Q: The target is elongation factor 1-beta from Methanocella arvoryzae: MADVVASIRVMPDSADRDLNELMDALKAAVPAGTKFQKFELKPIAFGLKAIMATVTVDDSEGGTEPVEEAWSKVPGVESVNVEATGRAF

The starting binder is an antibody Fv, numbered sequentially along each of its chains, VH and VL: VH: EVQLVQSGAEVKKPGESLKISCKGSGYTSVHFFIGWVRQMPGKGLEWMGIIMINRSDTRYSPSFQGQVTISADKSITTAYLQWSSLKASDTAMYYCARLNFKNPKGGDHWGQGTLVTVSS VL: DIVMTQTPLSSPVTLGQPASISCRSSQSLDPGFVFITLYWLQQRPGQPPRLLIYEVSKRASGVPDRFSGSGAGTDFTLKISRVEAEDVGVYYCMQLYQDPVTFGGGTKVEIK

Structure prediction before any mutation:
């Protein structure tokens, strides 16, 4: 069993995007095999904030690829990037 | 592939108005920022300001606040930089750029530049 | 405004030898919890700038691995391990940590 903890950067498409609504949409779009842990909002520039997500994924079921794909399709998402991975014990 | 194509070179006199353009093509979204950068002859790069194309959310560098107007037409995915009254000191190369802070894997895109010459 | 200071102003280099460019910010660019938004641009003669390095050390698409970036806090470095003729141009650091965006003054790399 290979549970992997991943830190994923989700960039909204606008500084004015309602981030609470976006985070709710991201949670709703979490695919099977991904366990959502938390979001943190991190300021970047020009009022734009990164949504830093922590998830646990099953490496035997495609790792982070399913959540990356699902989240990239959510309206209001500009980019999805995996920043770090590590094993969960 | 994404390209930014700028309007052609301009030769103007002091006091004249000017509006130059930066048209995006080959892209998949209108949700991005376009920055404008000045490069005076023989000098380095200067940040002028930024606009999000799909909205009129514009931020200016303090040195350029009130000196230029940055705007966009989202229907043709074009950003603009304009002066109501040019000065000789506005002679420079002007670049538009989509900088890589929202989508780091997508790379950057820069226009080819628009040379503006203002002389009496 | 964050002042970005580059050294050297000019870096004449023998073809095939390394080059190293320093960029120092007037205040820390490290927010303590988020990626450091320090970028490096290359401007070849007669061309627009292009992104080389984003977030201190990540190479942009199509950038050869002879380019590398490093640094933290206020001190950042761009290295070219073996300078080639096509590397001639002016290099700028750029910070997006604090509005307004600011550039370093540029470093000219040239073949001697």
């Amino acid at each position: 069993m290979a549970d992997v903890v991943a830190s994923i950067r989700v960039m909204p498409d606008s500084a004015d995007r309602d981030l609470n609504e976006l985070m709710d949409a991201l949670k709703a779009a979490v695919p099977a095999g991904t366990k959502f842990q938390k979001f943190e909002l991190k300021p970047i520039a020009f009022g734009l904030k990164a949504i830093m997500a922590t998830v646990t994924v099953d490496d035997s079921e495609g790792g982070t690829e399913p959540v990356e794909e699902a989240w990239s399709k959510v309206p209001g998402v500009e980019s999805v990037n995996v920043e770090a991975t590590g094993r969960a014990f | 592939e994404v390209q930014l194509v700028q309007s052609g070179a301009e030769v103007k006199k002091p006091g004249e108005s000017l509006k130059i353009s930066c048209k995006g093509s080959g892209y998949t979204s209108v949700h991005f920022f376009i920055g404008w950068v000045r490069q005076m002859p023989g000098k380095g790069l200067e940040w002028m300001g930024i606009i999000m194309i799909n909205r009129s959310d514009t931020r200016y560098s303090p040195s350029f606040q009130g000196q230029v107007t940055i705007s966009a037409d989202k229907s043709i995915t074009t950003a603009y930089l304009q002066w109501s009254s040019l000065k000789a000191s506005d002679t420079a190369m002007y670049y538009c750029a989509r900088l890589n802070f929202k989508n780091p894997k997508g790379g950057d895109h820069w226009g080819q530049g628009t040379l503006v010459t203002v002389s009496s | 405004d964050i002042v970005m200071t580059q050294t050297p102003l000019s870096s004449p280099v023998t073809l095939g030898q390394p080059a190293s460019i320093s960029c120092r910010s007037s205040q820390s660019l490290d927010p303590g919890f988020v990626f450091i938004t320090l970028y490096w641009l290359q401007q070849r003669p007669g061309q627009p700038p292009r992104l080389l390095i984003y977030e201190v050390s990540k190479r942009a698409s199509g950038v050869p691995d002879r380019f590398s970036g490093s640094g933290a806090g206020t001190d950042f470095t761009l290295k070219i391990s073996r300078v080639e003729a096509e590397d001639v141009g002016v290099y700028y650091c750029m910070q997006l940590y604090q509005d307004p965006v600011t550039f370093g003054g540029g470093t000219k790399v040239e073949i001697k």

Where is the site?

A: It spans target strands carrying Arg9, Lys42, Ile44, Leu48, Met52, Glu78 and Glu83, and loops at Asp13 to Asp16 and Phe46 to Gly47. The starting binder has no reliably predicted pose. All structures and binding outcomes here are computed, not measured.

Q: What happens to binding when the binder carries VH Pro104Ala, in CDR-H3?

A: Without a pose, the proline has no assignable contacts. Predicted binding stays just as poor and the pose remains uncertain, so the start is still the incumbent.

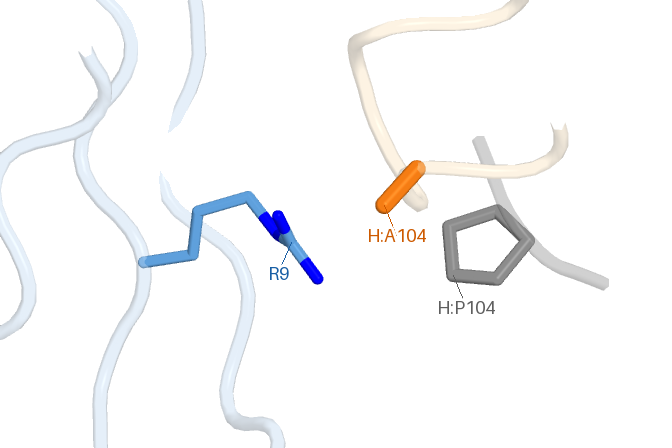
VH Pro104Ala near target Arg9, with the old side chain gray, the new one orange and the target blue. Only one of the repeated predictions is pictured each time, with dashes for its possible hydrogen bonds; a bond that most other predictions lack is treated as absent in the text.

Q: Do VH Met52His and VH Asp57Lys, in CDR-H2, make the binder stickier?

A: Neither original residue can be placed against the target. The variant is predicted to be no stickier, still lacks a dependable pose and is set aside.

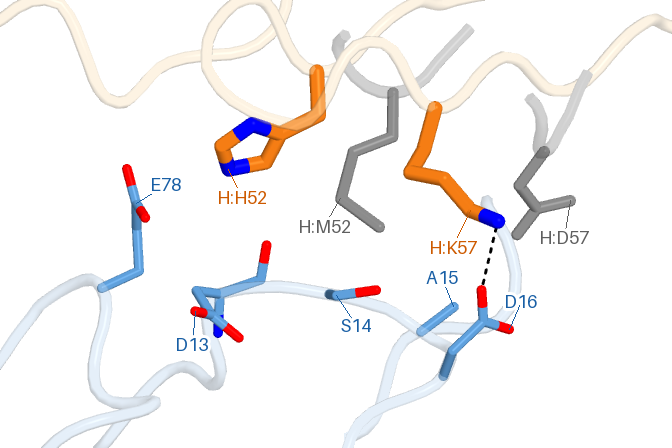
VH Met52His and Asp57Lys with target Asp13 to Asp16 and Glu78.

Q: Would you expect VH His31Asn, in CDR-H1, to help engagement?

A: The histidine's partners are unknown, and modelled engagement seems unaffected. No clear pose emerges, so the incumbent stands.

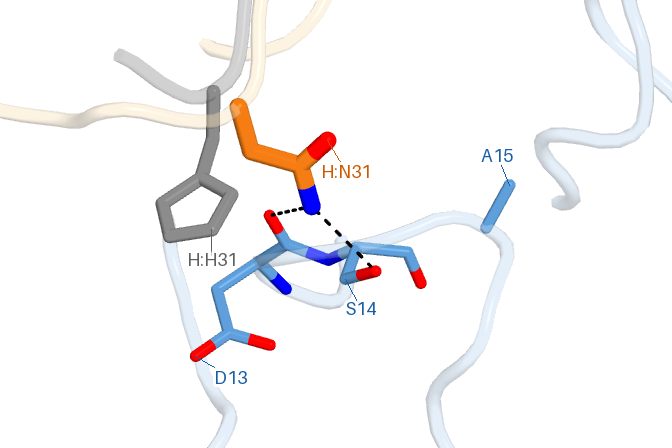
VH His31Asn with target Asp13, Ser14 and Ala15.

Q: Is weaker binding expected from VL Glu55Tyr, in CDR-L2?

A: The glutamate has no established contacts, and comparably poor binding is predicted. The tyrosine cannot be placed reliably either and is not kept.

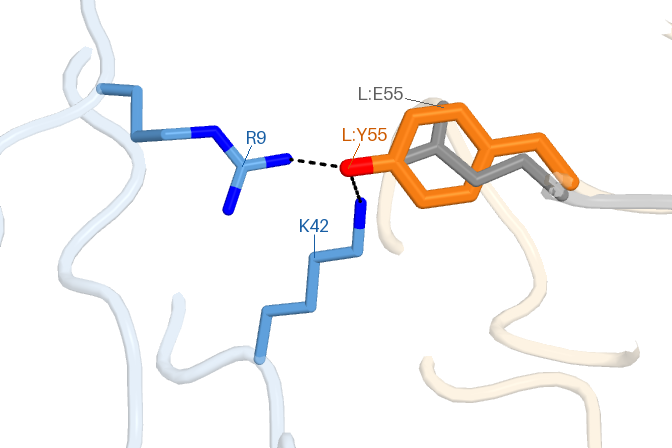
VL Glu55Tyr with target Arg9 and Lys42.

Q: Is VH Ile50Met, in CDR-H2, deleterious?

A: What the isoleucine touches is uncertain. The edit is predicted to be neutral and is dropped. A tie between two designs without a firm pose says little about what the position prefers.

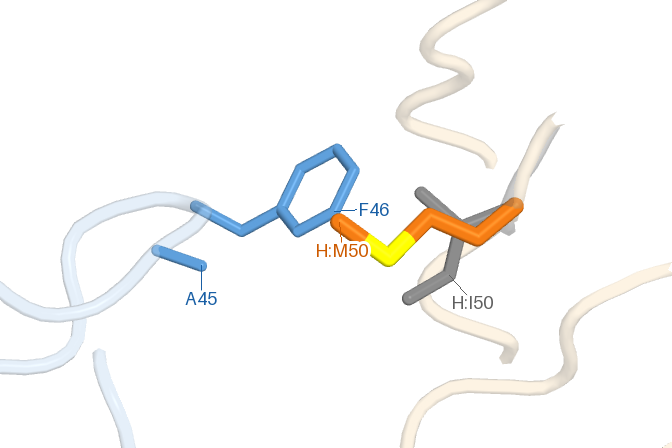
VH Ile50Met with target Ala45 and Phe46.

Q: What happens with VL Pro31Asp, in CDR-L1?

A: The proline has no assignable partner. Predicted binding improves greatly, and this variant becomes the incumbent. The binder now has a defined pose, with the aspartate forming a salt bridge to target Lys42. That charge pair plausibly anchors the loop, though removing proline's backbone constraint may also help.

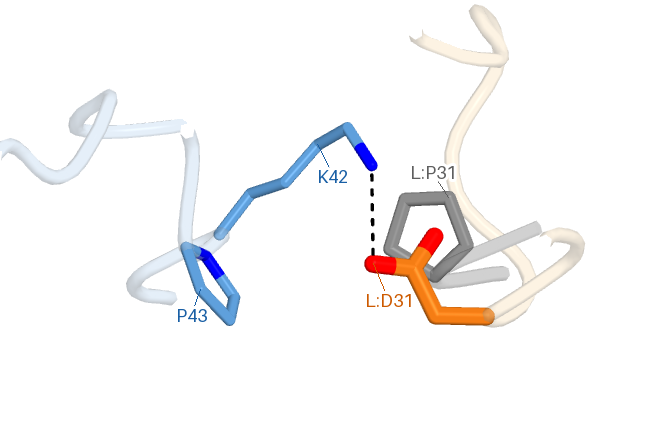
VL Pro31Asp with target Lys42 and Pro43.

Q: Do VH Lys102Phe, in CDR-H3, and VL Asp31Glu make it stickier?

A: The lysine rests against target Glu78, and the aspartate pairs with target Lys42. The prediction is less sticky, so neither edit is kept. The phenylalanine reaches target Asp13, Ser14, Leu48 and Glu78, with a backbone hydrogen bond to Ser79. But VL Glu31 holds no lasting contact, the pose shifts, and VL Phe33 leaves target Glu40, Lys42 and Met52. The longer acid may fit the salt bridge poorly, although the edits' effects cannot be separated.

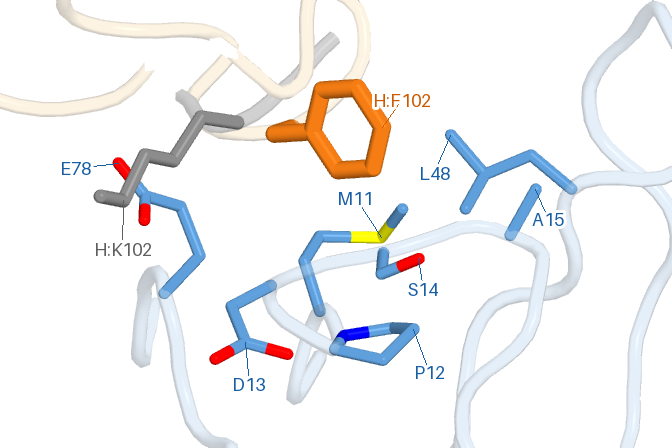
VH Lys102Phe with target Asp13, Ser14, Leu48 and Glu78.

Q: Would you expect VH Lys102Phe to help alongside VL Asp31Asn?

A: The same contacts with target Glu78 and Lys42 are at stake. This pair probably hinders modelled engagement, and the incumbent stays. The phenylalanine makes the same contacts as before, while the neutral asparagine touches target Lys42 without a salt bridge. The pose shifts, and VL Phe35 loses target Ile44. The missing charge pair is a plausible cause, but both variants also share the phenylalanine.

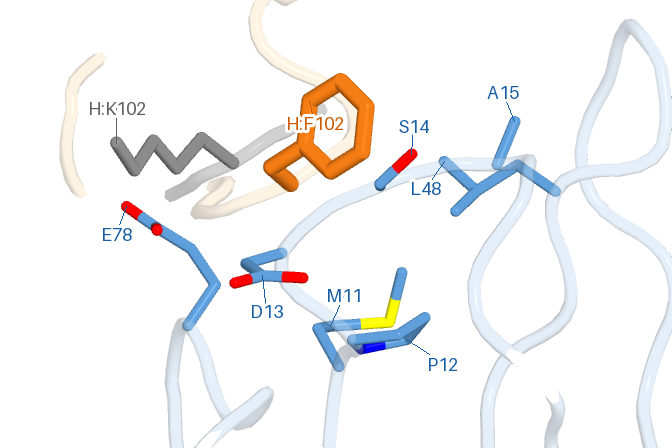
VH Lys102Phe amid target Met11 to Ala15, Leu48 and Glu78.

Q: Is weaker binding expected from VH Phe101Leu with VH Lys102Met?

A: The phenylalanine lies against target Leu48, the lysine against target Glu78. Better binding is predicted, and both edits carry forward. The leucine touches target Phe46 as well as Leu48. The methionine contacts target Asp13, Ser14, Leu48 and Glu78 and makes a backbone hydrogen bond to Ser79. Together, their broader packing seems to outweigh VL Asp99 losing its hold on target Ala45 and the Phe46 backbone.

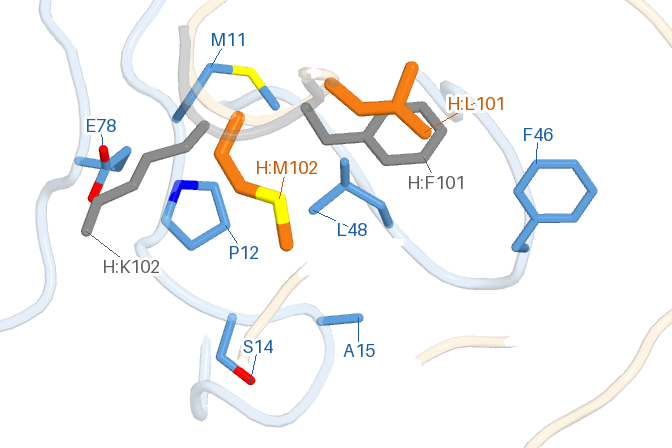
VH Phe101Leu and Lys102Met with target Ser14, Phe46, Leu48 and Glu78.

Q: Is VH Met52Tyr with VL Val34Pro deleterious?

A: The CDR-H2 methionine touches target Ala15, and the CDR-L1 valine touches target Glu83. The pair is predicted to be advantageous and joins the incumbent. The tyrosine sits against target Ala15 and Asp16, hydrogen bonding to the Ala15 backbone and to Asp16. The proline meets target Met52, Glu83 and Ala84 and may stiffen its own loop. Either edit, or both, could supply the gain.

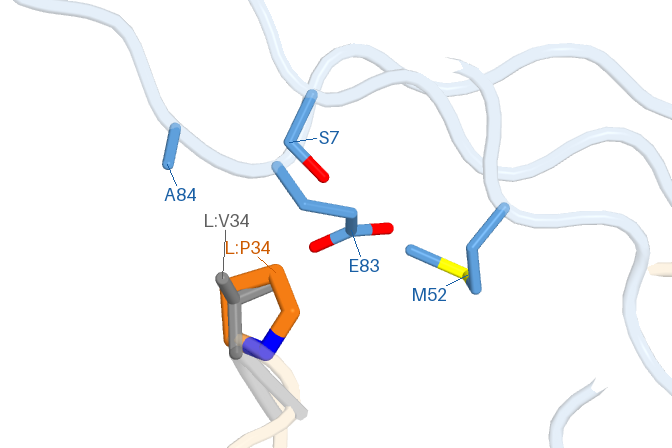
VL Val34Pro with target Ser7, Met52, Glu83 and Ala84.

Q: What happens with VH Met102Phe and VL Ile36Ala?

A: The methionine contacts target Asp13, Ser14, Leu48, Glu78 and Ser79, while the CDR-L1 isoleucine has no consistent partner. Predicted binding stays about level, so the incumbent remains. The phenylalanine keeps those contacts and adds target Ala15, and the alanine finds none. Other binder residues gain contact with target Phe46 or lose it with Leu48. Phenylalanine thus seems tolerable here, suggesting that the earlier setbacks owe more to replacing VL Asp31.

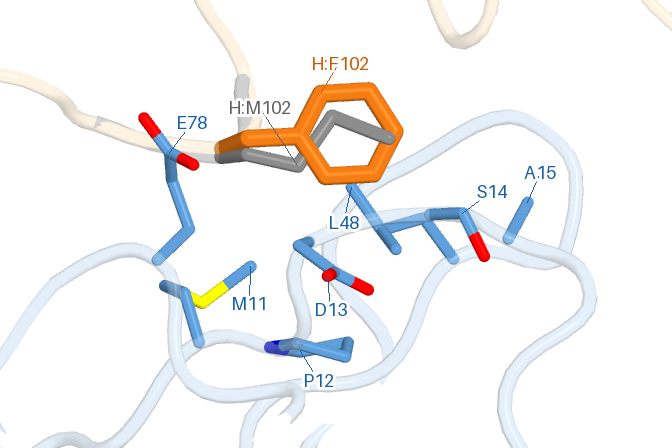
VH Met102Phe with target Asp13, Ser14, Ala15, Leu48 and Glu78.

Q: Does VL Asp99Glu, in CDR-L3, make the binder stickier?

A: The aspartate only grazes target Phe46. The variant is predicted to be stickier and becomes the incumbent. The glutamate lies against that ring, as VL Val101 now does, and VH Met102 gains target Ala15, although VH Phe33 loses target Leu48. Since the charge is unchanged, the extra methylene's reach is the likely benefit.

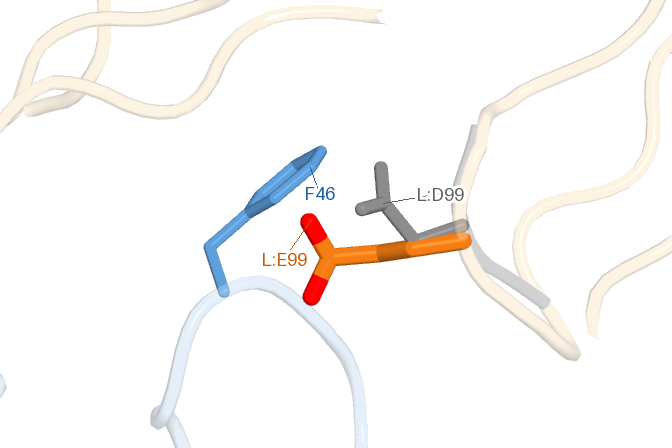
VL Asp99Glu with target Phe46.

Q: Would you expect VL Glu55Trp to help engagement?

A: The glutamate forms a salt bridge with target Arg9, though it lies near the like-charged target Glu83. The edit is expected to hinder engagement and is dropped. Tryptophan leans on target Arg9 but cannot pair with its charge, and VH Tyr52 and VH Met102 lose some contacts at target Ser14 and Ala15. Despite gains elsewhere, the salt bridge appears worth more than relief from repulsion.

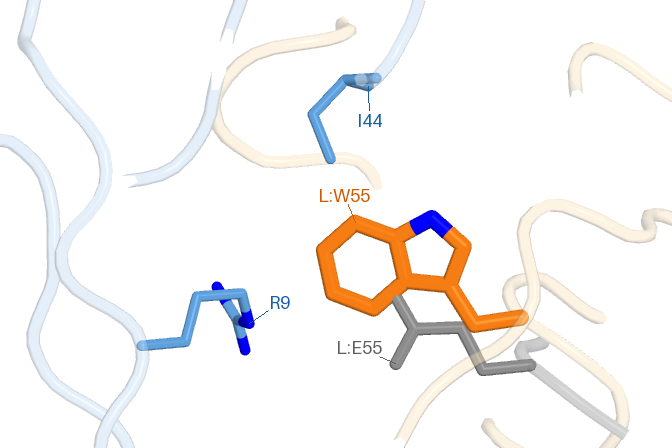
VL Glu55Trp with target Arg9 and Ile44.

Q: Is weaker binding expected from VL Phe35Glu with VL Lys58Ala?

A: The CDR-L1 phenylalanine nestles among target Arg9, Lys42, Ile44, Met52 and Glu83. The CDR-L2 lysine pairs with target Glu83, close to the like-charged Arg9. Far weaker binding is predicted, and the incumbent stays. The glutamate makes salt bridges to target Arg9 and Lys42, but gives up Ile44 and Met52 and brings negative charge near Glu83. The alanine has no steady partner, and VL Pro34 loses target Met52 and Glu83. New charge pairs apparently cannot repay the combined loss of aromatic packing and the lysine's bridge.

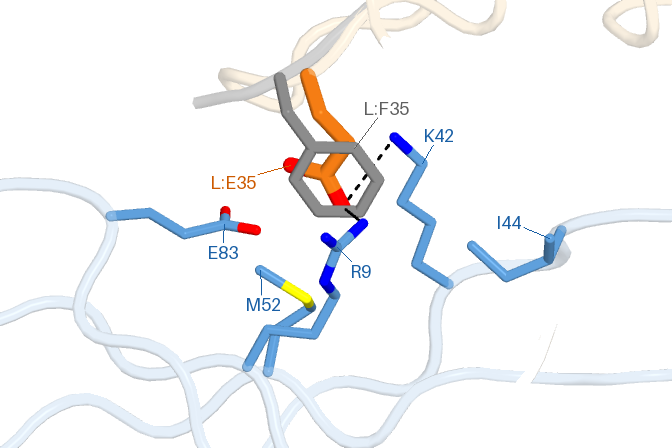
VL Phe35Glu with target Arg9, Lys42, Ile44, Met52 and Glu83.

Q: Is VH Lys105Ser with VL Glu99Val deleterious?

A: The CDR-H3 lysine hydrogen bonds to target Asn81, and the glutamate rests on target Phe46. The pair is predicted to be deleterious and is not kept. Neither replacement maintains a target contact, and VH Leu101 also loses target Phe46. Both side chains may be too short, though their shares of the loss are unknown.

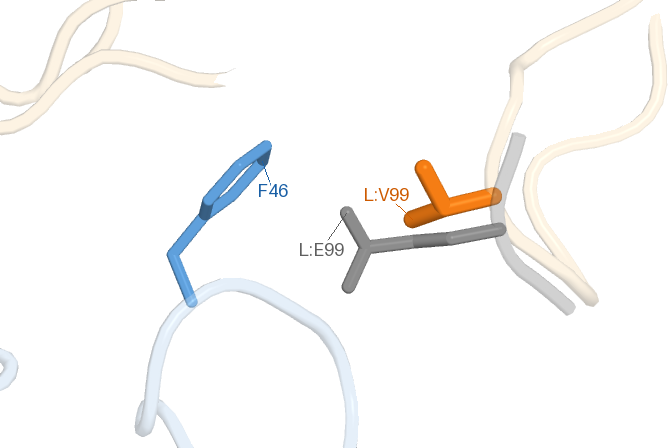
VL Glu99Val with target Phe46.

Q: What happens with VH Pro104Tyr?

A: The proline sits against target Arg9. Predicted binding deteriorates, so the proline stays. The tyrosine instead touches and hydrogen bonds to target Asn81. Other hydrogen bonds appear, but VL Glu99 loses target Phe46. The contacts alone do not clearly explain the decline; proline may help shape CDR-H3 once the binder has a defined pose.

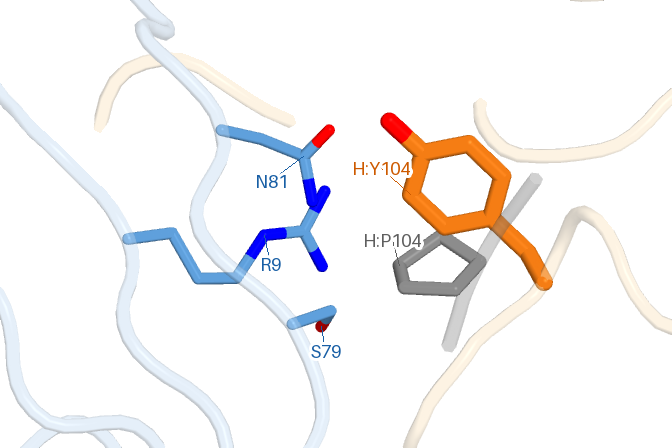
VH Pro104Tyr with target Arg9, Ser79 and Asn81.

Q: Which design is best overall?

A: The one carrying VH Met52Tyr, Phe101Leu and Lys102Met with VL Pro31Asp, Val34Pro and Asp99Glu. It has a confidently modelled interface and is predicted to bind far better than the start. Its sequence is: VH: EVQLVQSGAEVKKPGESLKISCKGSGYTSVHFFIGWVRQMPGKGLEWMGIIYINRSDTRYSPSFQGQVTISADKSITTAYLQWSSLKASDTAMYYCARLNLMNPKGGDHWGQGTLVTVSS VL: DIVMTQTPLSSPVTLGQPASISCRSSQSLDDGFPFITLYWLQQRPGQPPRLLIYEVSKRASGVPDRFSGSGAGTDFTLKISRVEAEDVGVYYCMQLYQEPVTFGGGTKVEIK

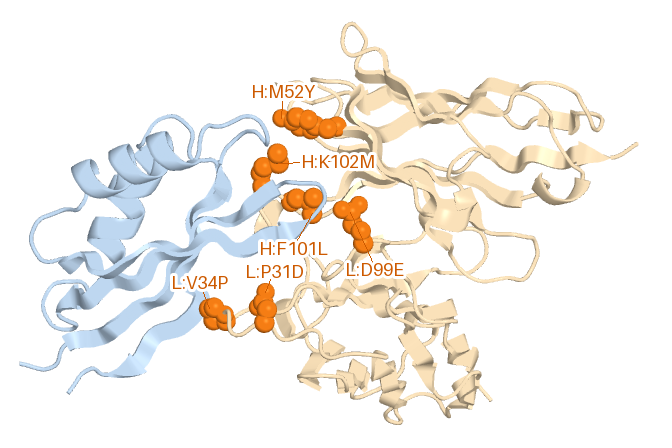
The whole final complex, with the target pale blue, the binder pale orange and side chains that differ from the start as orange spheres.

Q: What does this target want from a binder?

A: On the strands, the predictions favor matched charges around a nonpolar core. VL Asp31 pairs with target Lys42, VL Glu55 with target Arg9, and VL Lys58 with target Glu83. Among them, the rings of VL Phe33, Pro34 and Phe35 cover target Met52, with VL Phe35 also reaching target Ile44.

Around target Phe46 and Leu48, they favor hydrophobic side chains such as VH Leu101 and either methionine or phenylalanine at VH 102, plus the reach of VL Glu99. Hydrogen bonding groups suit the polar edges, with VH Tyr52 at the target's Ser14 to Asp16 loop and VH Lys105 at target Asn81. Several of these preferences rest on paired edits.

The predictions argue against lengthening or neutralizing VL Asp31, putting large aromatics in place of VL Glu55 or VH Pro104, shortening VL Glu99, and trading the packing of VL Phe35 for charge, even when new salt bridges result.